User: The target is a response regulator transcription factor from Comamonadaceae, possibly a single domain of it.

Target: MKQRVFLAEDLSRMRGLLVDLFSSTGDFQVVGTACTEQEAERWLASHGDEWDLAIIDLVLDEGSGTNVVKRARQKNYGGVVAVLASCVTENLREHCYALGADTVFDEAETGRFLLWLGKVGADLPAPPGPGARVLPAVRA

Starting minibinder: NLKHLTKKQRKLYKKLEKVFAQFIKFMDENFKEELKKKGGNGKVKREIEKKYEEDKEAFYQAYQELKRRIIKKAQ

Computed backbone of the complex, before any changes:
Amino acid sequence: MKQRVFLAEDLSRMRGLLVDLFSSTGDFQVVGTACTEQEAERWLASHGDEWDLAIIDLVLDEGSGTNVVKRARQKNYGGVVAVLASCVTENLREHCYALGADTVFDEAETGRFLLWLGKVGADLPAPPGPGARVLPAVRA
Amino acid sequence: NLKHLTKKQRKLYKKLEKVFAQFIKFMDENFKEELKKKGGNGKVKREIEKKYEEDKEAFYQAYQELKRRIIKKAQ
């Protein structure tokens, strides 16, 4: 069964690569995209929990990606929320987790992000309990 | 392994190869930019290089896993 993906991403290069990746594996289907907080809000309001995976860049064309993370979690408790950002600090990771993100990847962690995506496509078990949403995104 | 793939699956395999080539180019560009900004200190440079090598290892594992899934669906 294909994972339904919502992309909130303003970097057209990364979005294009992700769309092409998803189409090449057959394990993912992009069901929505947004370049701004407002577009993401409208999509999430209309589609609620009709997604399995949200990939959210904190830097959007307009607005705040952290607000999109919060909204995505409010609309879908069971969905997986992954954050992409540049210059990720420990404080930023903790903030994203508090908003409902399951994992956060720095731009320098693209390989680890792709490895994590492969495991999500294999229908990995749901994350352990609330507030401890840790996926096997970083492994030795 | 490729001899069991359908024509459609071979097309997906080749598309995956092209996509991963574009991802490695993206990763190389980010690595070069990070070195340019932060690599003046030798210790920091080595840390950036080490982290990039580790990320390339994860990238290779991801690539192998996704290729394996295309082959598995042929079975």
């Amino acid at each position: 069964m294909k994972q339904r993906v919502f992309l909130a991403e303003d970097l057209s290069r990364m979005r294009g690569l992700l769309v092409d990746l998803f189409s090449s594996t057959g394990d993912f289907q992009v069901v929505g995209t947004a370049c701004t907080e407002q577009e993401a809000e409208r999509w999430l309001a209309s589609h609620g929990d009709e997604w399995d995976l949200a990939i959210i860049d904190l830097v959007l064309d307009e607005g705040s990606g952290t607000n999109v993370v919060k909204r995505a979690r409010q609309k879908n408790y069971g969905g997986v929320v992954a954050v992409l950002a540049s210059c990720v600090t420990e404080n930023l990771r903790e903030h994203c987790y508090a908003l409902g993100a399951d994992t956060v990847f720095d731009e320098a962690e693209t390989g680890r992000f792709l490895l994590w995506l492969g495991k999500v496509g294999a229908d990995l078990p749901a994350p352990p309990g609330p507030g401890a949403r840790v996926l096997p995104a970083v492994r030795a | 392994n490729l001899k069991h793939l359908t024509k459609k699956q071979r097309k997906l395999y080749k598309k995956l190869e092209k996509v991963f080539a574009q991802f490695i180019k993206f990763m190389d560009e980010n690595f070069k930019e990070e070195l340019k900004k932060k690599g003046g200190n030798g210790k920091v440079k080595r840390e950036i290089e080490k982290k990039y090598e580790e990320d390339k290892e994860a990238f290779y594992q991801a690539y192998q896993e996704l290729k394996r899934r295309i082959i598995k669906k042929a079975q």

How does the binder sit?

Model: Its first helix lays V19, F20, F23 and F26 across a target patch including M14, L17, L21 and L114. Its second runs along target G111 to G118. All structures and binding effects here are computed predictions, not laboratory measurements. This design begins as the current lead.

User: Binder A58 rests against target G111 and R112. Does A58L bind more tightly than the current lead?

Model: No, predicted binding is essentially unchanged. Leucine meets the same residues, so its extra bulk apparently adds little.

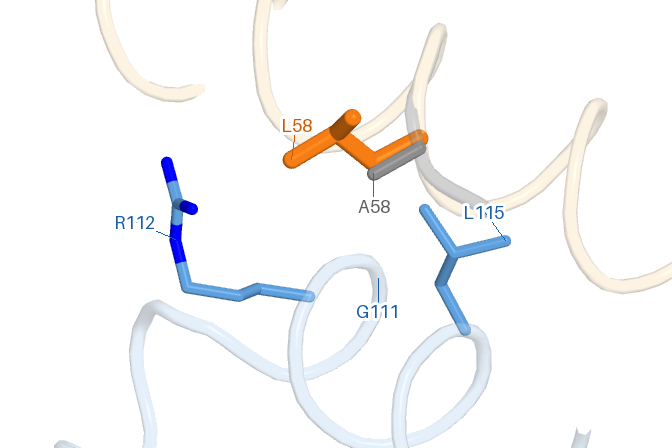
A58L near target G111, R112 and L115, with the old side chain gray, the new one orange and the target blue. Only one of the repeated predictions is pictured each time, with dashes for its possible hydrogen bonds; the discussion ignores those that don't recur across predictions.

User: Binder H4, in a loop, has no lasting target contact. Does binding get worse or better with H4A?

Model: Most likely neither, by the prediction. Alanine makes no steady contact either, as expected away from the interface.

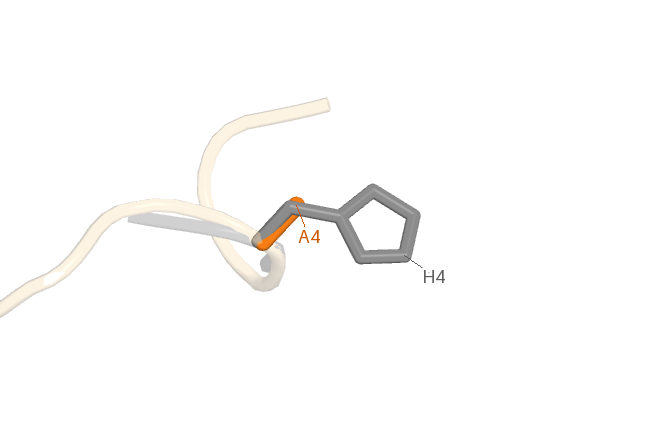
H4A, with no target residue close enough to draw.

User: Binder L16 touches target S24, and binder A62 touches target L114 and L115. What is the verdict on L16W with A62Y: tighter, looser or the same?

Model: Looser, as modelled. Tryptophan adds target T25 and a hydrogen bond to S24's backbone, while tyrosine adds target L21 and G118. But binder R69 loses target G118 and A122. The rings may push the helices out of place, though neither can be blamed alone.

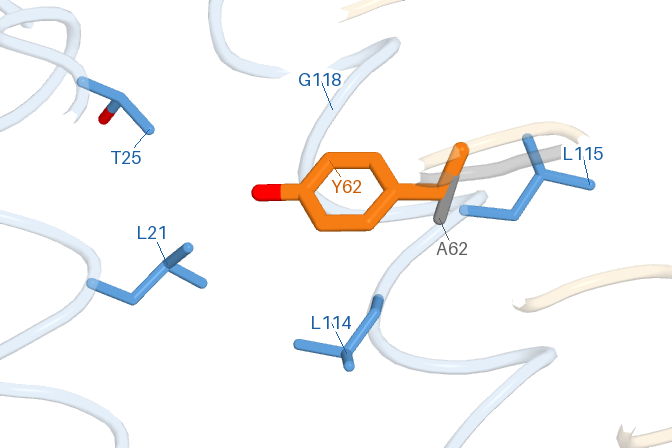
A62Y near target L21, T25, L114, L115 and G118.

User: What is the net effect of A62G, removing the methyl that meets target L114 and L115?

Model: A predicted net loss. Glycine only grazes those leucines, and binder A58, R69 and K73 shed contacts, although binder E65 gains target G118. In this setting, the methyl may help seat the helix.

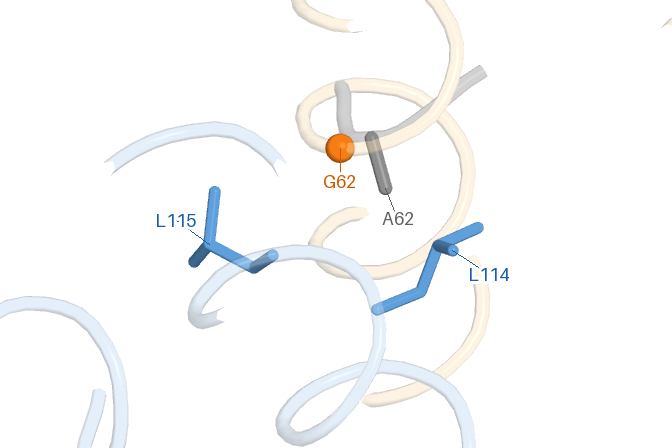
A62G near target L114 and L115.

User: Binder K51 has no steady partner, and binder E54 only brushes target R112. How would K51H with E54M change engagement?

Model: It is predicted to weaken. Histidine hydrogen-bonds to target R112, while methionine finds no lasting contact. Losing a negative charge near that arginine might cost more than the bond returns, but the mutations are not separated.

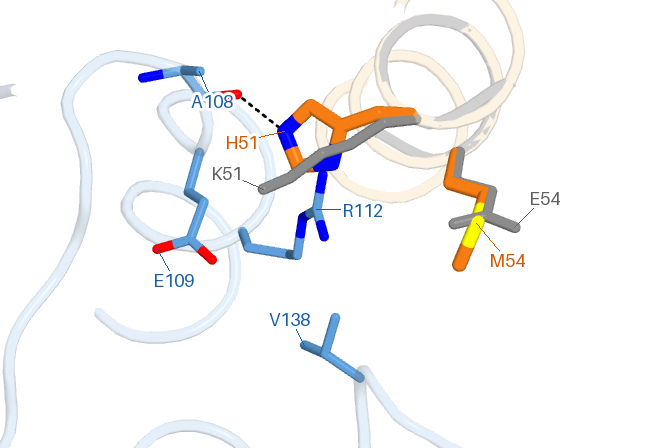
K51H and E54M near target A108, E109, R112 and V138.

User: Does A62W, replacing the alanine against target L114 and L115, bind more tightly?

Model: No, predicted binding is far weaker, and the binder cannot be placed reliably. Tryptophan is probably too large for the space between the helices.

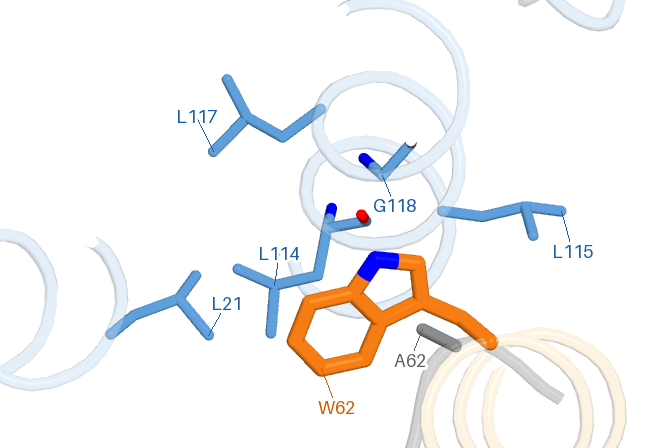
A62W near target L21, L114, L115, L117 and G118.

User: Binder Q22 touches target L17, and binder F23 nestles among target L17, L21, T110 and L114. Is Q22M with F23Y better or worse?

Model: Much worse, most likely, with no dependable complex predicted. A tyrosine hydroxyl could be costly in that greasy pocket, though the methionine may share responsibility.

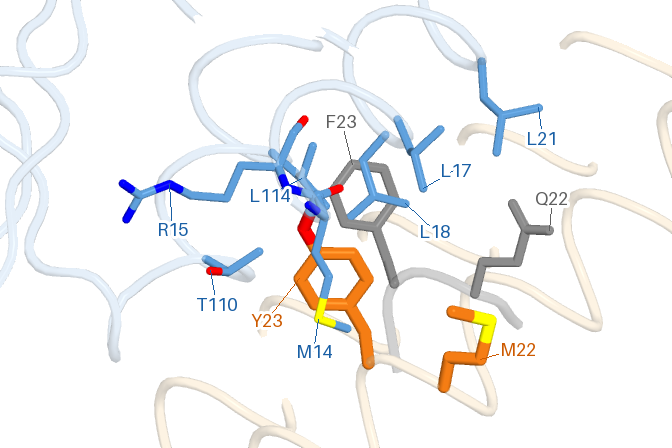
Q22M and F23Y near target M14, R15, L17, L18, L21, T110 and L114.

User: Binder F26 lies against target R13, M14 and L17. What is the verdict on F26K?

Model: Looser, in the prediction. Lysine loses target M14 and hardly reaches R13 or L17. It likely covers this patch poorly, and it brings positive charge near an arginine.

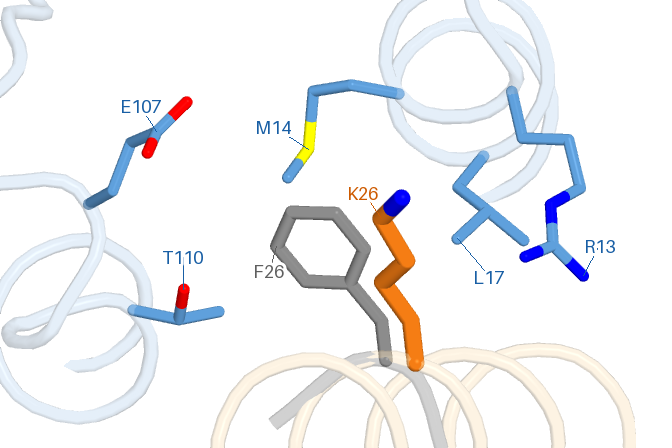
F26K near target R13, M14, L17, E107 and T110.

User: And the net effect of F26W, at that same contact with target R13, M14 and L17?

Model: A large predicted loss, with no trustworthy placement. Aromatic character alone seems insufficient, and the site may be sized for phenylalanine.

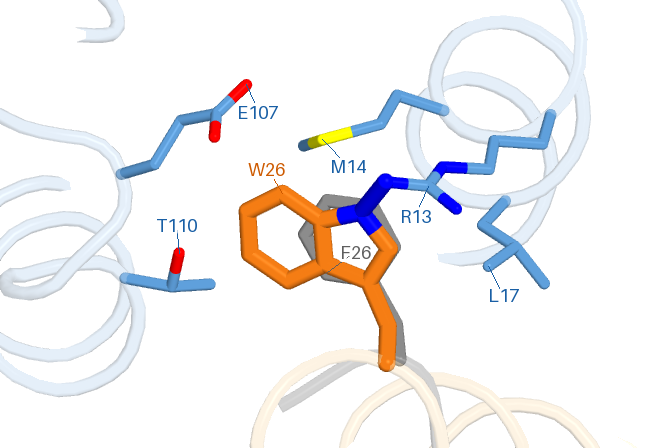
F26W near target R13, M14, L17, E107 and T110.

User: Binder E29 forms a salt bridge with target R13, and binder Q61 skims target L115. How would E29W with Q61F change engagement?

Model: It weakens sharply in the model, leaving the binder's position uncertain. Tryptophan cannot keep the salt bridge, but either new ring might also crowd the interface.

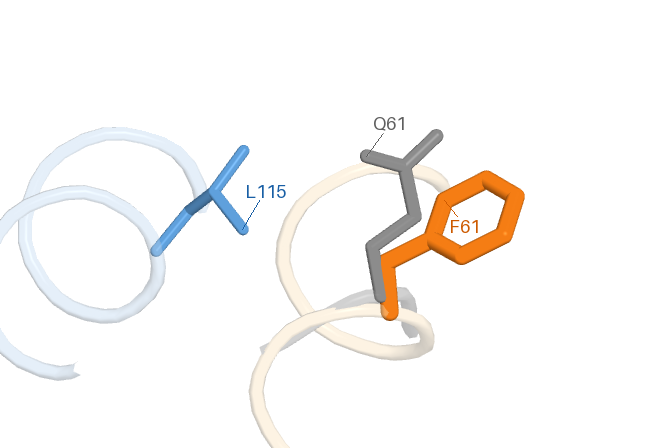
Q61F near target L115.

User: Binder D55 touches target E109 and G111 and hydrogen-bonds to the backbone of target T110, G111 and R112. Binder Q61 skims target L115. Does D55V with Q61L bind more tightly?

Model: No, predicted binding is far weaker, and no convincing arrangement emerges. Aspartate appears to cap the start of a target helix, accepting hydrogen bonds that valine's side chain cannot. Q61L may contribute too.

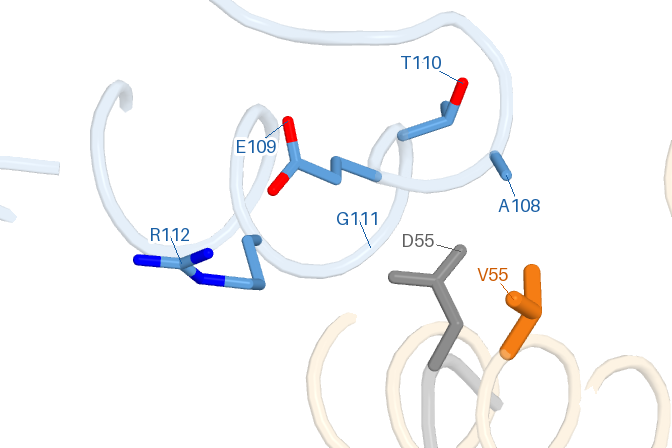
D55V near target A108, E109, T110, G111 and R112.

User: Binder F20 leans on target L21. Does binding get worse or better with F20M?

Model: Better, most likely, so it becomes the current lead. In the model, methionine lightly touches target L21 and L114, and binder K73 gains a hydrogen bond to target G26's backbone. A flexible chain may let the helices settle, though these contacts don't fully explain the gain.

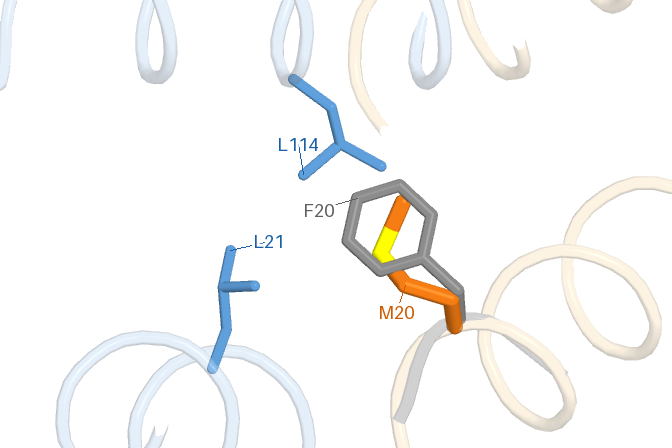
F20M near target L21 and L114.

User: Binder E33 has no steady contact, and binder A62 sits on target L114 and L115. What is the verdict on adding E33R and A62G?

Model: Much tighter, as predicted, and both join F20M in the current lead. Arginine just reaches target E107, and glycine grazes the leucines. Binder L12, K15 and E65 gain target T25, S23 and K119 respectively, while binder K73 loses its new bond.

Arginine may suit the acidic neighbour, and glycine may allow a closer approach. Yet A62G alone was predicted to hurt the starting design, so context may matter, and neither mutation earns sole credit.

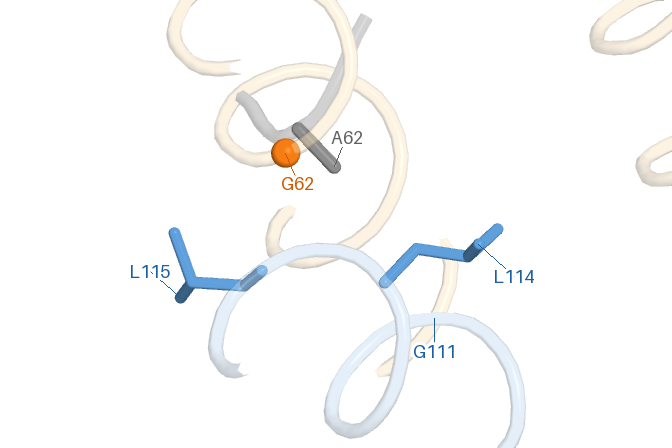
A62G near target G111, L114 and L115.

User: Binder E34 brushes target A108. What is the net effect of E34R?

Model: No net effect is predicted. Arginine rests more fully on target A108, but that small contact seems to offer little, and the current lead stays.

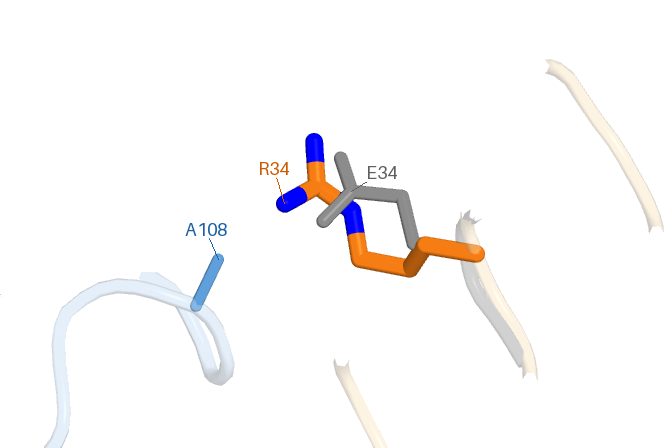
E34R near target A108.

User: Binder K15 hydrogen-bonds to target S23 and touches S23 and S24. Binder E65 touches target G118 and K119. How would K15A with E65A change engagement?

Model: Predicted engagement is about the same. The alanines keep target S24 and G118 but lose S23 and K119, while binder V19 gains target L17. The lost contacts may be too exposed to matter much.

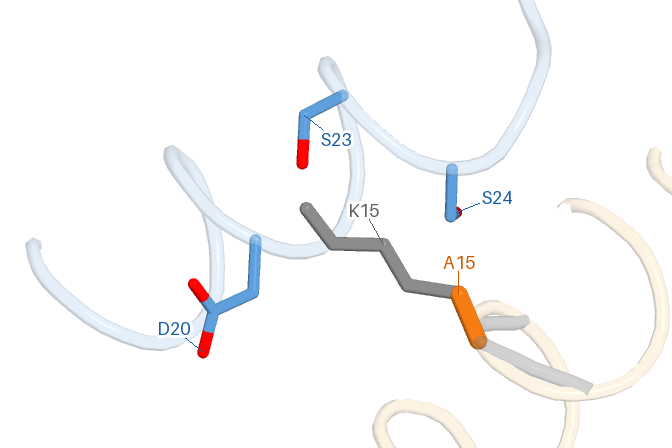
K15A near target D20, S23 and S24.

User: Does K15A alone, at that contact with target S23 and S24, bind more tightly?

Model: No, predicted binding is essentially unchanged. Alanine again keeps target S24, and binder V19 gains target L17. The lysine's hydrogen bond looks dispensable.

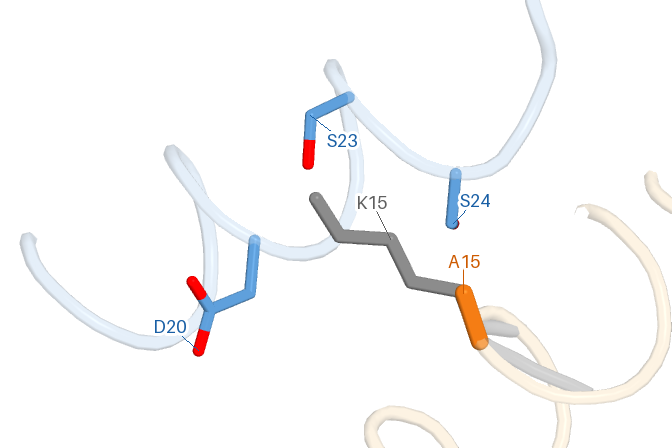
K15A near target D20, S23 and S24.

User: Which design is best overall, and what does this target want?

Model: The best carries F20M, E33R and A62G, and is predicted to bind far better than the start.

Final design: NLKHLTKKQRKLYKKLEKVMAQFIKFMDENFKRELKKKGGNGKVKREIEKKYEEDKEAFYQGYQELKRRIIKKAQ

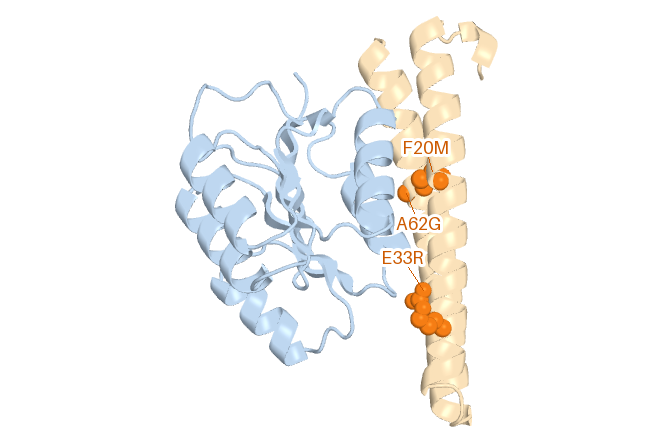
The final complex, with the target pale blue, the binder pale orange and the mutated side chains as orange spheres.

The predictions favor a close-fitting hydrophobic core, with binder F23 and F26 over target M14 and L17, and F23 and flexible M20 against target L114. Around it, they favor keeping binder D55 on the target's T110 to R112 backbone, and the salt bridges from binder E29 to target R13 and binder R69 to target D27. The evidence for F23, D55 and E29 comes from paired mutations, and R69 was never changed.

Binder position 62 is best kept small, with glycine favored only alongside M20 and R33. Binder positions 4, 15, 34, 58 and 65 tolerate the substitutions tried. Avoid large rings at binder 62, lysine or tryptophan at binder 26, and assuming that extra contacts mean tighter predicted binding.